# Designing a minibinder for a Pedobacter ECF sigma factor

A tryptophan ends the target's chain, beside a helical surface of hydrophobic side chains bordered by charges. The target is an ECF-subfamily RNA polymerase sigma-70 factor from Pedobacter, and the binder is a three-helix protein of 65 residues.

Target sequence: MSDQKDSDIALFHLIQLSDRTAFNELYHRHVQALFRYANGILNDRDAANDVLQEVFIWFWNNRAQIKATSIKSYLFVGVKFRIANYIRDGKLRDSVYLKIKDIQPGDLFYDHDELEVKELKEFIYGFIETLPDKCRHVFQLSRIEGLSHKEIAERLNISEKTVENQISIALKKLRQKMTKNPLLSILW

Starting binder: SPSEEERVRSMRKLAEVRIMIYILLAETEEERRRLMEFYDRASRASSIEELREVKREVREFLRSQ

Predicted structure:
């Protein structure tokens, strides 16, 4: 048990050969951390257990197709997706804040950061590209460059009310996109 | 395994992009300004501990909204 990262990869290769003993060992290594993560968000032990069961069933059923360099990170991403689906199916969020518990440092969680950064950047750039030209320009000045409504109005020679209206249009579109992308529903 | 500097850089990038999503979603100019301050702090962070502090404070701020 001195190097869990190497052991996880060795177990994964055995799991790809349909080794159920290796699968059970991988499950036991990660189940407590995954449960604390899921239950910390859901605050519902039965729902957290259902999410974990779905993740591990998916992992087993798709073991031949999975290409991962960090098994722990892959499992946590899977839990994130299942939680997002659970929240979306039950009730829309009333605020942008999600109660996501901190994950302890010094483990495999840092290995998934590059994947998440890539996905979030693609969302940001893709969303901005979908805005009408006027709306996009106002939104970029506000959110990327940090200009106030007054500064934007002056730069673009439009009223502050027009600036506010364009930002409101962009926010409505963004919220619609957020409900269709469950990864973005669990940021923190 | 990655160096501490590589880990800090990776955590910084993730914090920046996560805070940017909340900046995009901000409903008021005050909320946007506060989130941009967090973005700047994350961008200037040089240690894991600094990034964890920013993350904690962002969560607390979002909760209070």
């Amino acid at each position: 048990m001195s190097d869990q990262k190497d052991s996880d990869i060795a177990l994964f290769h055995l799991i790809q050969l349909s080794d159920r003993t290796a699968f059970n060992e991988l499950y036991h290594r990660h189940v407590q951390a995954l449960f604390r993560y899921a239950n910390g968000i859901l605050n519902d032990r039965d729902a957290a257990n259902d999410v974990l069961q779905e993740v591990f069933i998916w992992f087993w059923n798709n073991r031949a197709q999975i290409k991962a360099t960090s098994i722990k990170s892959y499992l946590f991403v899977g839990v994130k997706f299942r939680i997002a689906n659970y929240i979306r199916d039950g009730k829309l969020r009333d605020s942008v804040y999600l109660k996501i518990k901190d994950i302890q440092p010094g483990d495999l969680f840092y290995d998934h950061d590059e994947l998440e950064v890539k996905e979030l950047k693609e969302f940001i750039y893709g969303f901005i590209e979908t805005l009408p030209d006027k709306c996009r320009h106002v939104f970029q000045l506000s959110r990327i460059e940090g200009l106030s409504h007054k500064e934007i109005a002056e730069r673009l020679n439009i009223s502050e009310k027009t600036v506010e209206n364009q930002i409101s249009i962009a926010l409505k579109k963004l919220r619609q996109k957020m409900t269709k992308n469950p990864l973005l529903s669990i940021l923190w | 395994s990655p160096s501490e500097e590589e880990r800090v850089r990776s955590m910084r990038k993730l914090a920046e992009v996560r805070i940017m999503i909340y900046i995009l979603l901000a409903e008021t100019e005050e909320e946007r300004r506060r989130l941009m301050e967090f973005y700047d702090r994350a961008s200037r962070a040089s240690s894991i501990e600094e990034l964890r502090e920013v993350k904690r404070e962002v969560r607390e701020f979002l909760r209070s909204q």

All structures and outcomes here are model predictions, and none comes from an experiment. Residues numbered up to 65 belong to the binder, and those from 80 upward belong to the target. Each mutant is built on the current lead, the best design at that point.

## The charged borders and the F139 pocket

The first mutant is R18A+E27S. Binder R18 forms a salt bridge with target E116 and rests on the terminal W188, close to K80, while E27 pairs with R175. Predicted affinity is far lower than the starting design's. No reliable pose emerges, perhaps because both salt bridges are removed at once.

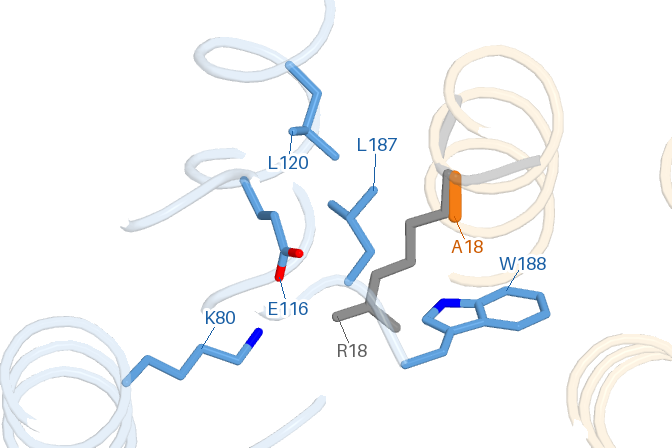
R18A overlaid on the earlier pose near K80, E116 and W188, with the old side chain gray, the new one orange and target residues blue. These views use one predicted model apiece and draw its polar contacts as dashes; the discussion ignores those that don't recur across predictions.

In L24F+K55E, the leucine being replaced sits against I124, F139 and R143, and the lysine lies on W188. Adding the pair improves the predicted grip, and this mutant becomes the current lead. F24 keeps the leucine's partners and also reaches F127 and I128, while E55 has no lasting contact. The ring may fill the hydrophobic pocket more completely.

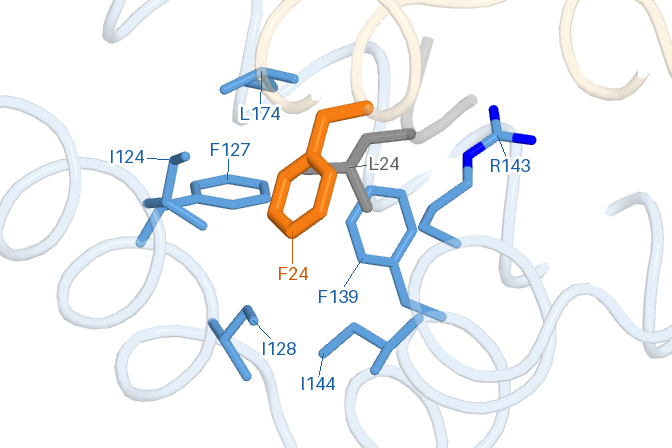
L24F among I124, F127, I128, F139 and R143.

R9E+F24L+E55K reverses both substitutions and changes R9, which has no regular partner. The modelled interface is plausibly as stable as before, so the lead is kept. L24 gives up F127 and I128, K55 returns to W188, and E9 stays unengaged. This tie cautions against treating phenylalanine as essential.

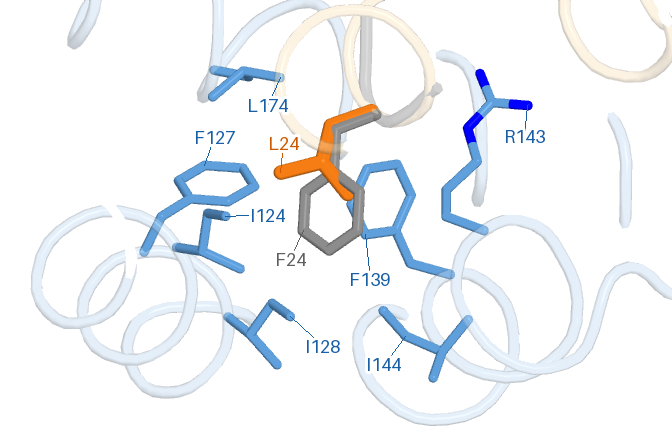
F24L beside I124, F127, F139 and R143.

M11F+Y22K+L25A changes three positions on helix 1. M11 makes no consistent contact, Y22 leans on W188, and L25 meets L174 and M178, with a backbone hydrogen bond to R175. Predicted affinity increases, and all three substitutions enter the lead. K22 lies along L187 and W188 and hydrogen-bonds to the L187 backbone, A25 meets W188, and F11 has no steady partner. Elsewhere, S10 gains a hydrogen bond to E114. Smaller or more flexible side chains may accommodate the target's tail better, though no single substitution can be credited.

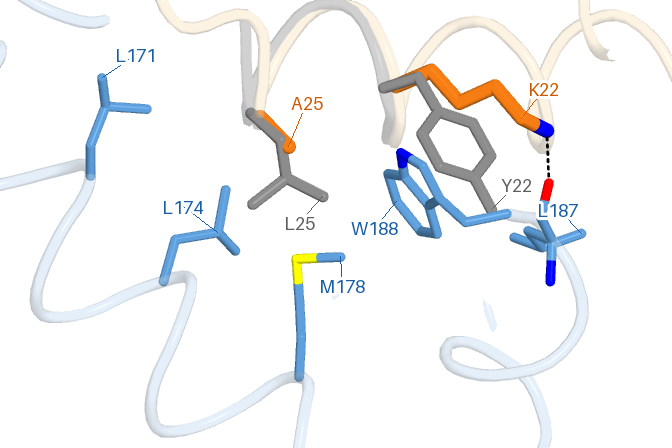
L25A and Y22K near L174, M178, L187 and W188, with the old binder overlaid on the new pose.

## The surface from I124 to H149

M20N+E27R alters a methionine resting on I124 and the glutamate paired with R175. Against the current lead, computed affinity is far lower. N20 loses hold of I124, and R27 puts a positive charge near R175. Both lost hydrophobic contact and charge repulsion are reasonable explanations.

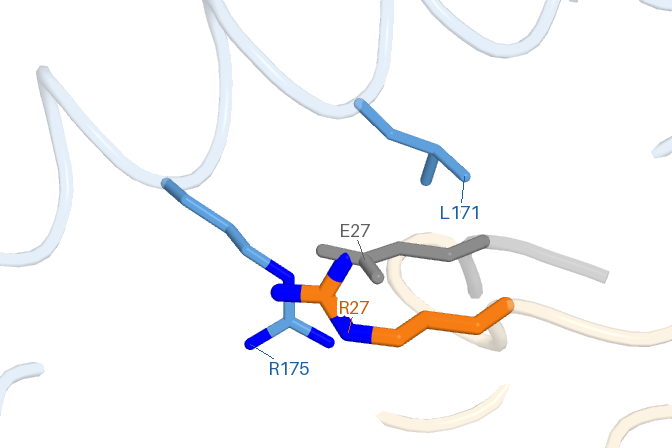
E27R near L171 and R175.

I21Q+R63Q replaces an isoleucine nestled among L120, I124, L187 and W188, along with an arginine that has no stable contact. Grafting these onto the lead greatly loosens its predicted grip. The binder shifts, Q21 retains only W188, and Q63 remains free. A polar amide probably suits this greasy patch poorly.

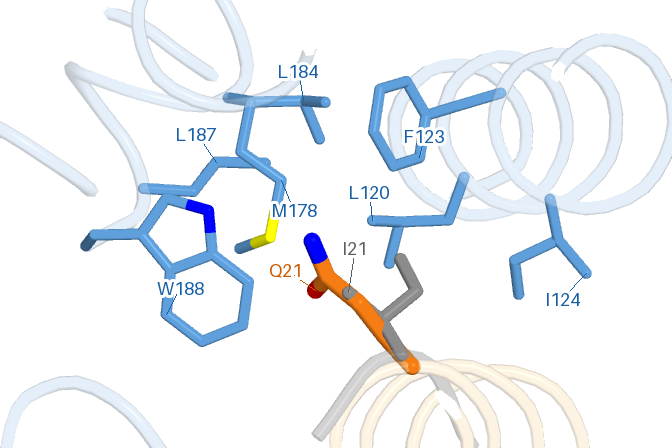
I21Q among L120, I124, L187 and W188.

In E6L+K13Q+E29I, the original E6 and K13 only graze Y110 and V117, respectively. E29, on helix 2, lies against S148 and H149 and hydrogen-bonds to the H149 backbone. The modelled interface is plausibly much less stable. L6 and I29 have no steady partners, Q13 still brushes V117, and new hydrogen bonds from R32 to S142 and L147 evidently do not compensate. Losing the H149 bond is a likely cause.

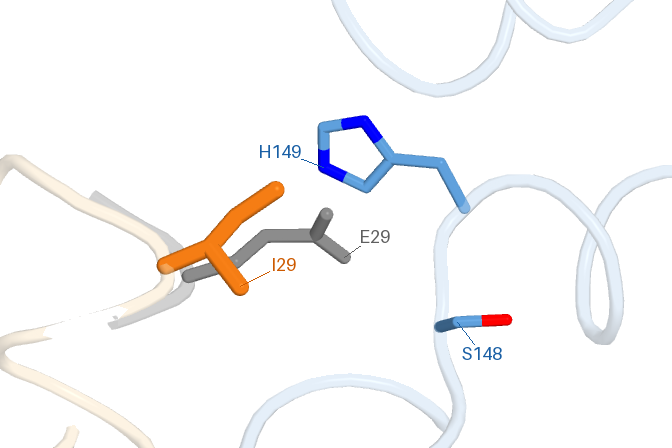
E29I beside S148 and H149.

E6L+F24Y combines the same change near Y110 with a hydroxyl on the ring that fills the F139 pocket. Predicted affinity decreases sharply. L6 now packs against Y110, but Y24 loses F127, I128, I144 and the backbone hydrogen bond to R143. The pocket may have no room or polar partner for the hydroxyl, although E6L could also contribute.

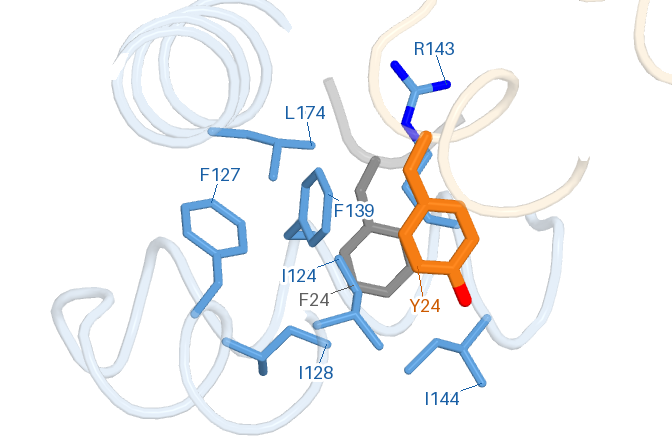
F24Y among I124, F127, I128, F139 and R143.

R18S+F24L+A26L changes the E116 salt-bridge partner, the pocket ring, and a loop alanine whose backbone bonds to R143. Predicted affinity is far below the lead's. The binder repositions: S18 only skims L120, L183 and L184, and L24 keeps just I124 and R143, while L26 preserves the backbone bond. Since leucine at 24 is tolerated in an earlier mutant, suspicion falls more on R18S or A26L.

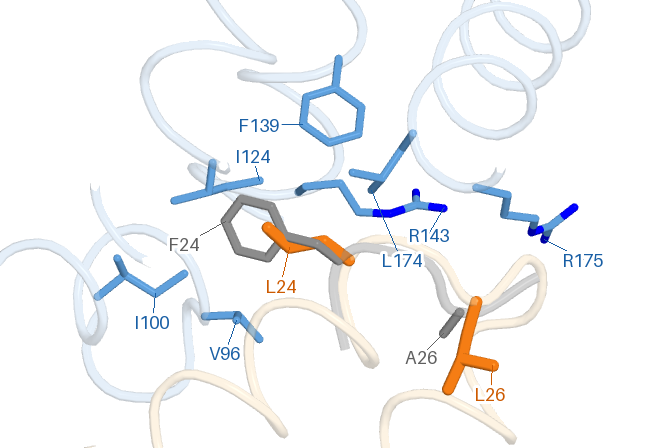
F24L and A26L near I124, F139 and R143, with the old binder overlaid on the new pose.

## The D113 patch and the target's tail

L14V+R59Y shortens a leucine lying across D113, E116 and V117 and replaces an unengaged arginine on helix 3. The pair loosens the predicted grip. V14 scarcely reaches the leucine's partners, S10 loses Y110 and E114, and Y59 finds R88. Valine is probably too short to span this patch.

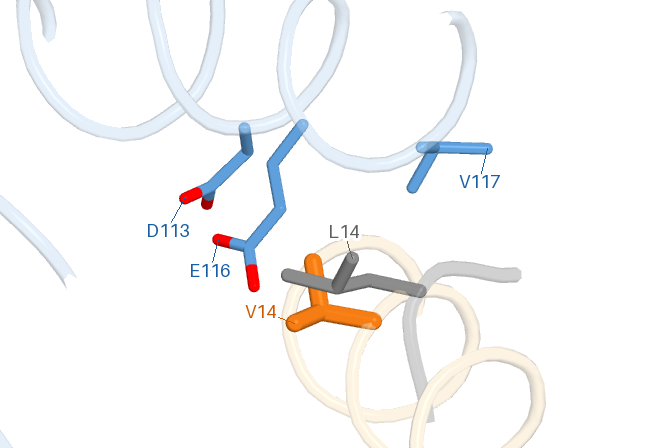
L14V facing D113, E116 and V117.

P2M+K22H+F24L removes the proline on Y110, the lysine bonded to the L187 backbone, and the pocket phenylalanine. The predicted interface is plausibly far less stable. With no dependable pose, the cause cannot be traced to any one substitution.

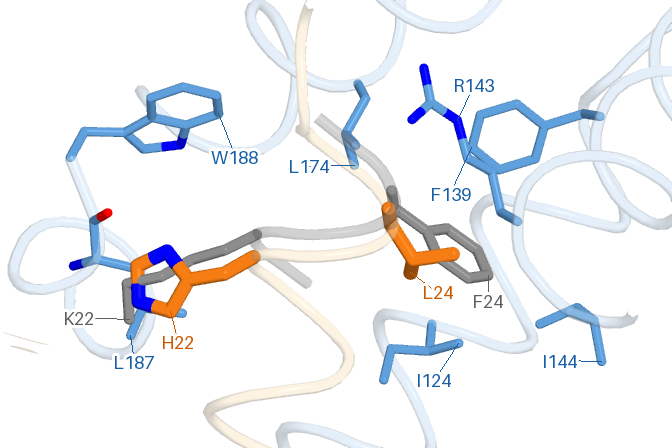
F24L and K22H near I124, F139, L187 and W188.

## The H149 edge

E29H+R52M replaces the glutamate bonded to H149 and an arginine with no steady partner in the current lead. Computed affinity drops steeply. Neither new residue holds onto the target, and F24 slips off F127. Histidine can form hydrogen bonds, but apparently cannot reproduce the glutamate's geometry here.

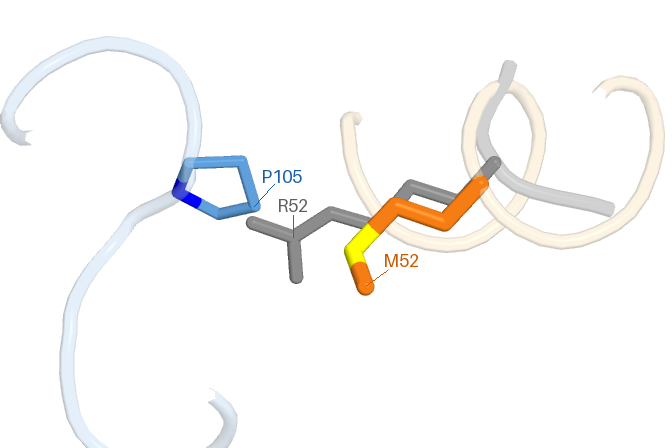
R52M near P105.

S1H+E29T changes that glutamate again, together with the terminal serine that brushes D107. The mutant's predicted affinity is far lower than the lead's. Neither H1 nor T29 makes a lasting contact, and I23 loses R143. Threonine may be too short to reach H149.

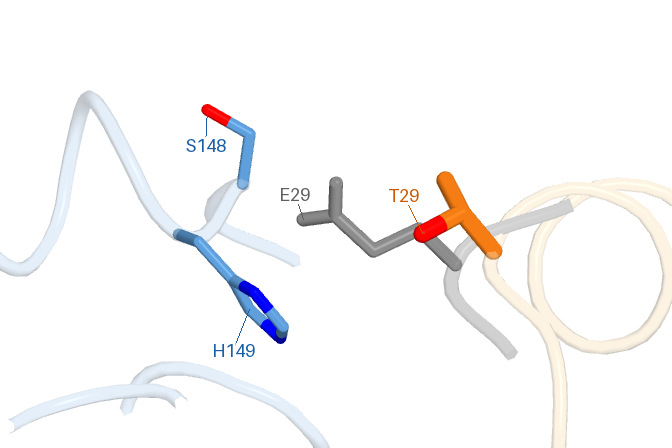
E29T beside S148 and H149.

M20I+E29L+R32E alters the contacts with I124 and H149, plus an arginine that packs against R143, despite their like charges, and bonds to the G146 backbone. Together they greatly weaken the predicted grip. The binder moves, bringing I20 onto K99 and I100 and E32 into a salt bridge with R93, while L29 is unpartnered. These new contacts seem a poor exchange for the original anchors.

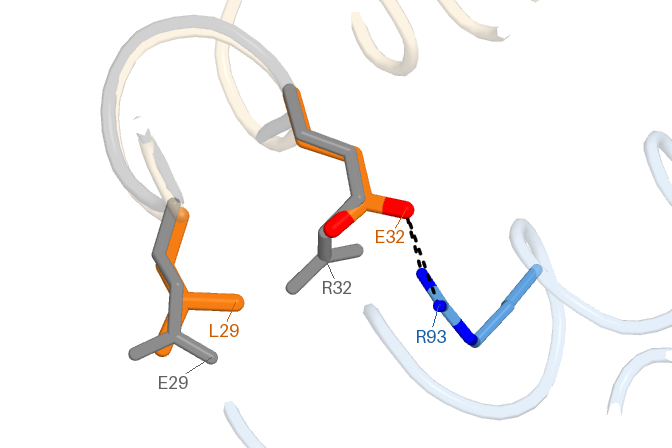
R32E and E29L with target R93, the old binder overlaid on the new pose.

## Along helix 1 and across helix 3

R7I+L14A removes a salt bridge to D107 and trims the leucine spanning D113, E116 and V117. The modelled interface is plausibly much less stable. No convincing pose remains. As with valine, position 14 may lack reach, though the lost salt bridge could matter too.

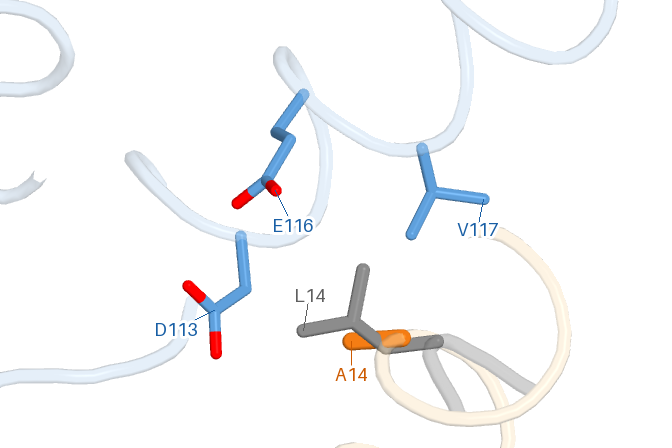
L14A facing D113, E116 and V117.

M20V+E27Q+E29D changes the residues that meet I124, R175 and H149, respectively. Predicted affinity falls heavily. The binder finds no trustworthy placement. These substitutions look conservative, but shortening two side chains and neutralizing another may weaken several anchors together.

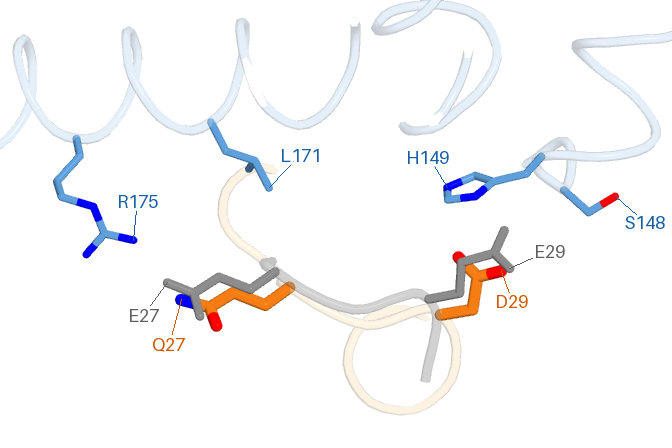
E29D and E27Q near S148, H149 and R175.

I21V+R59I trims the isoleucine among L120, I124, L187 and W188 and replaces the unengaged R59. Predicted affinity is higher, and this mutant becomes the current lead. V21 keeps all the isoleucine's partners, I59 just grazes R88, and E29 loses S148. Valine preserves the nonpolar character that glutamine lacks, but the contacts do not explain the gain.

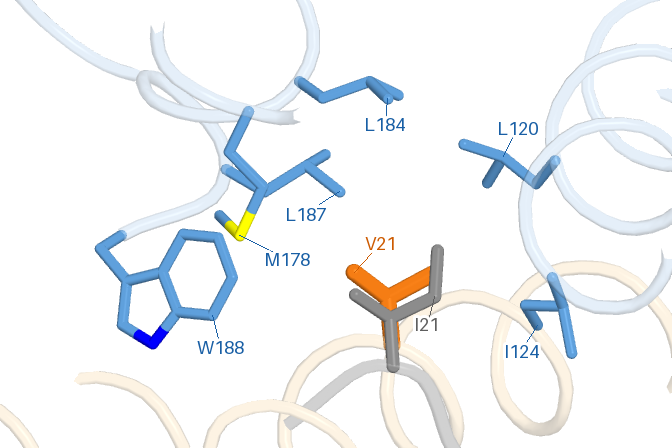
I21V among L120, I124, L187 and W188.

R18P+R56Y replaces the arginine paired with E116 and another that lies against the like-charged K101. Introducing them severely loosens the predicted grip, and the lead stands. No credible pose is found. Proline cannot form the salt bridge and probably distorts helix 1, while the effect of Y56 is unresolved.

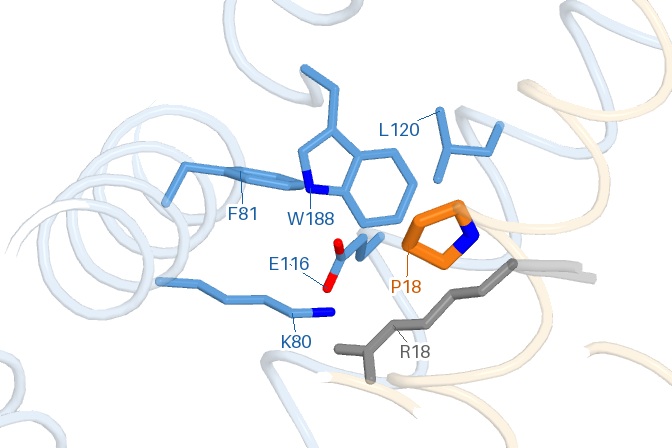
R18P near K80, E116 and W188.

## What this target wants

The best design is the lead established by I21V+R59I. Overall it carries M11F+I21V+Y22K+L24F+L25A+K55E+R59I, with a confidently modelled interface and predicted binding far better than the starting design's.

Final binder: SPSEEERVRSFRKLAEVRIMVKIFAAETEEERRRLMEFYDRASRASSIEELREVEREVIEFLRSQ

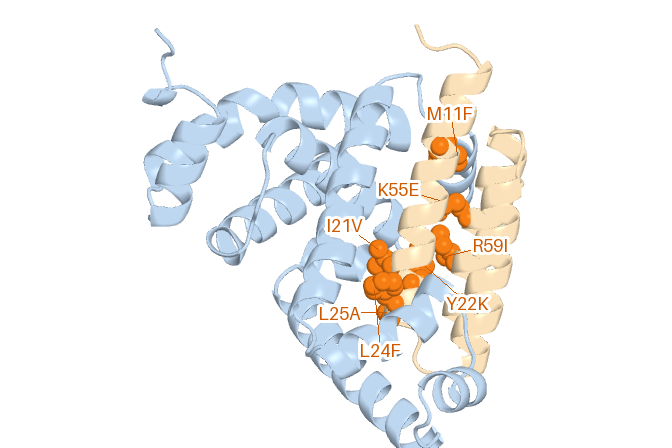
The final complex, with the target pale blue, the binder pale orange and side chains that differ from the start shown as orange spheres.

The predictions favor a hydrophobic stripe on helix 1: leucine at 14 to reach V117, methionine at 20 on I124, valine or isoleucine at 21, and phenylalanine at 24 in the F139 pocket, where leucine can also serve. K22 and A25, introduced together with F11, fit against W188. In the final model, F11 meets P105 and helix 3 adds contacts from K101 to P105.

Around that stripe, the predictions favor keeping R18 for E116, E27 for R175, E29 for the H149 backbone and R32 for the G146 backbone. Every mutant that changes one of these fares far worse, with the most repeated evidence at E29, although each also carries other substitutions. The models argue against polar groups at 20, 21 or 24, shorter side chains at 14, positive charge facing R175, and proline within helix 1.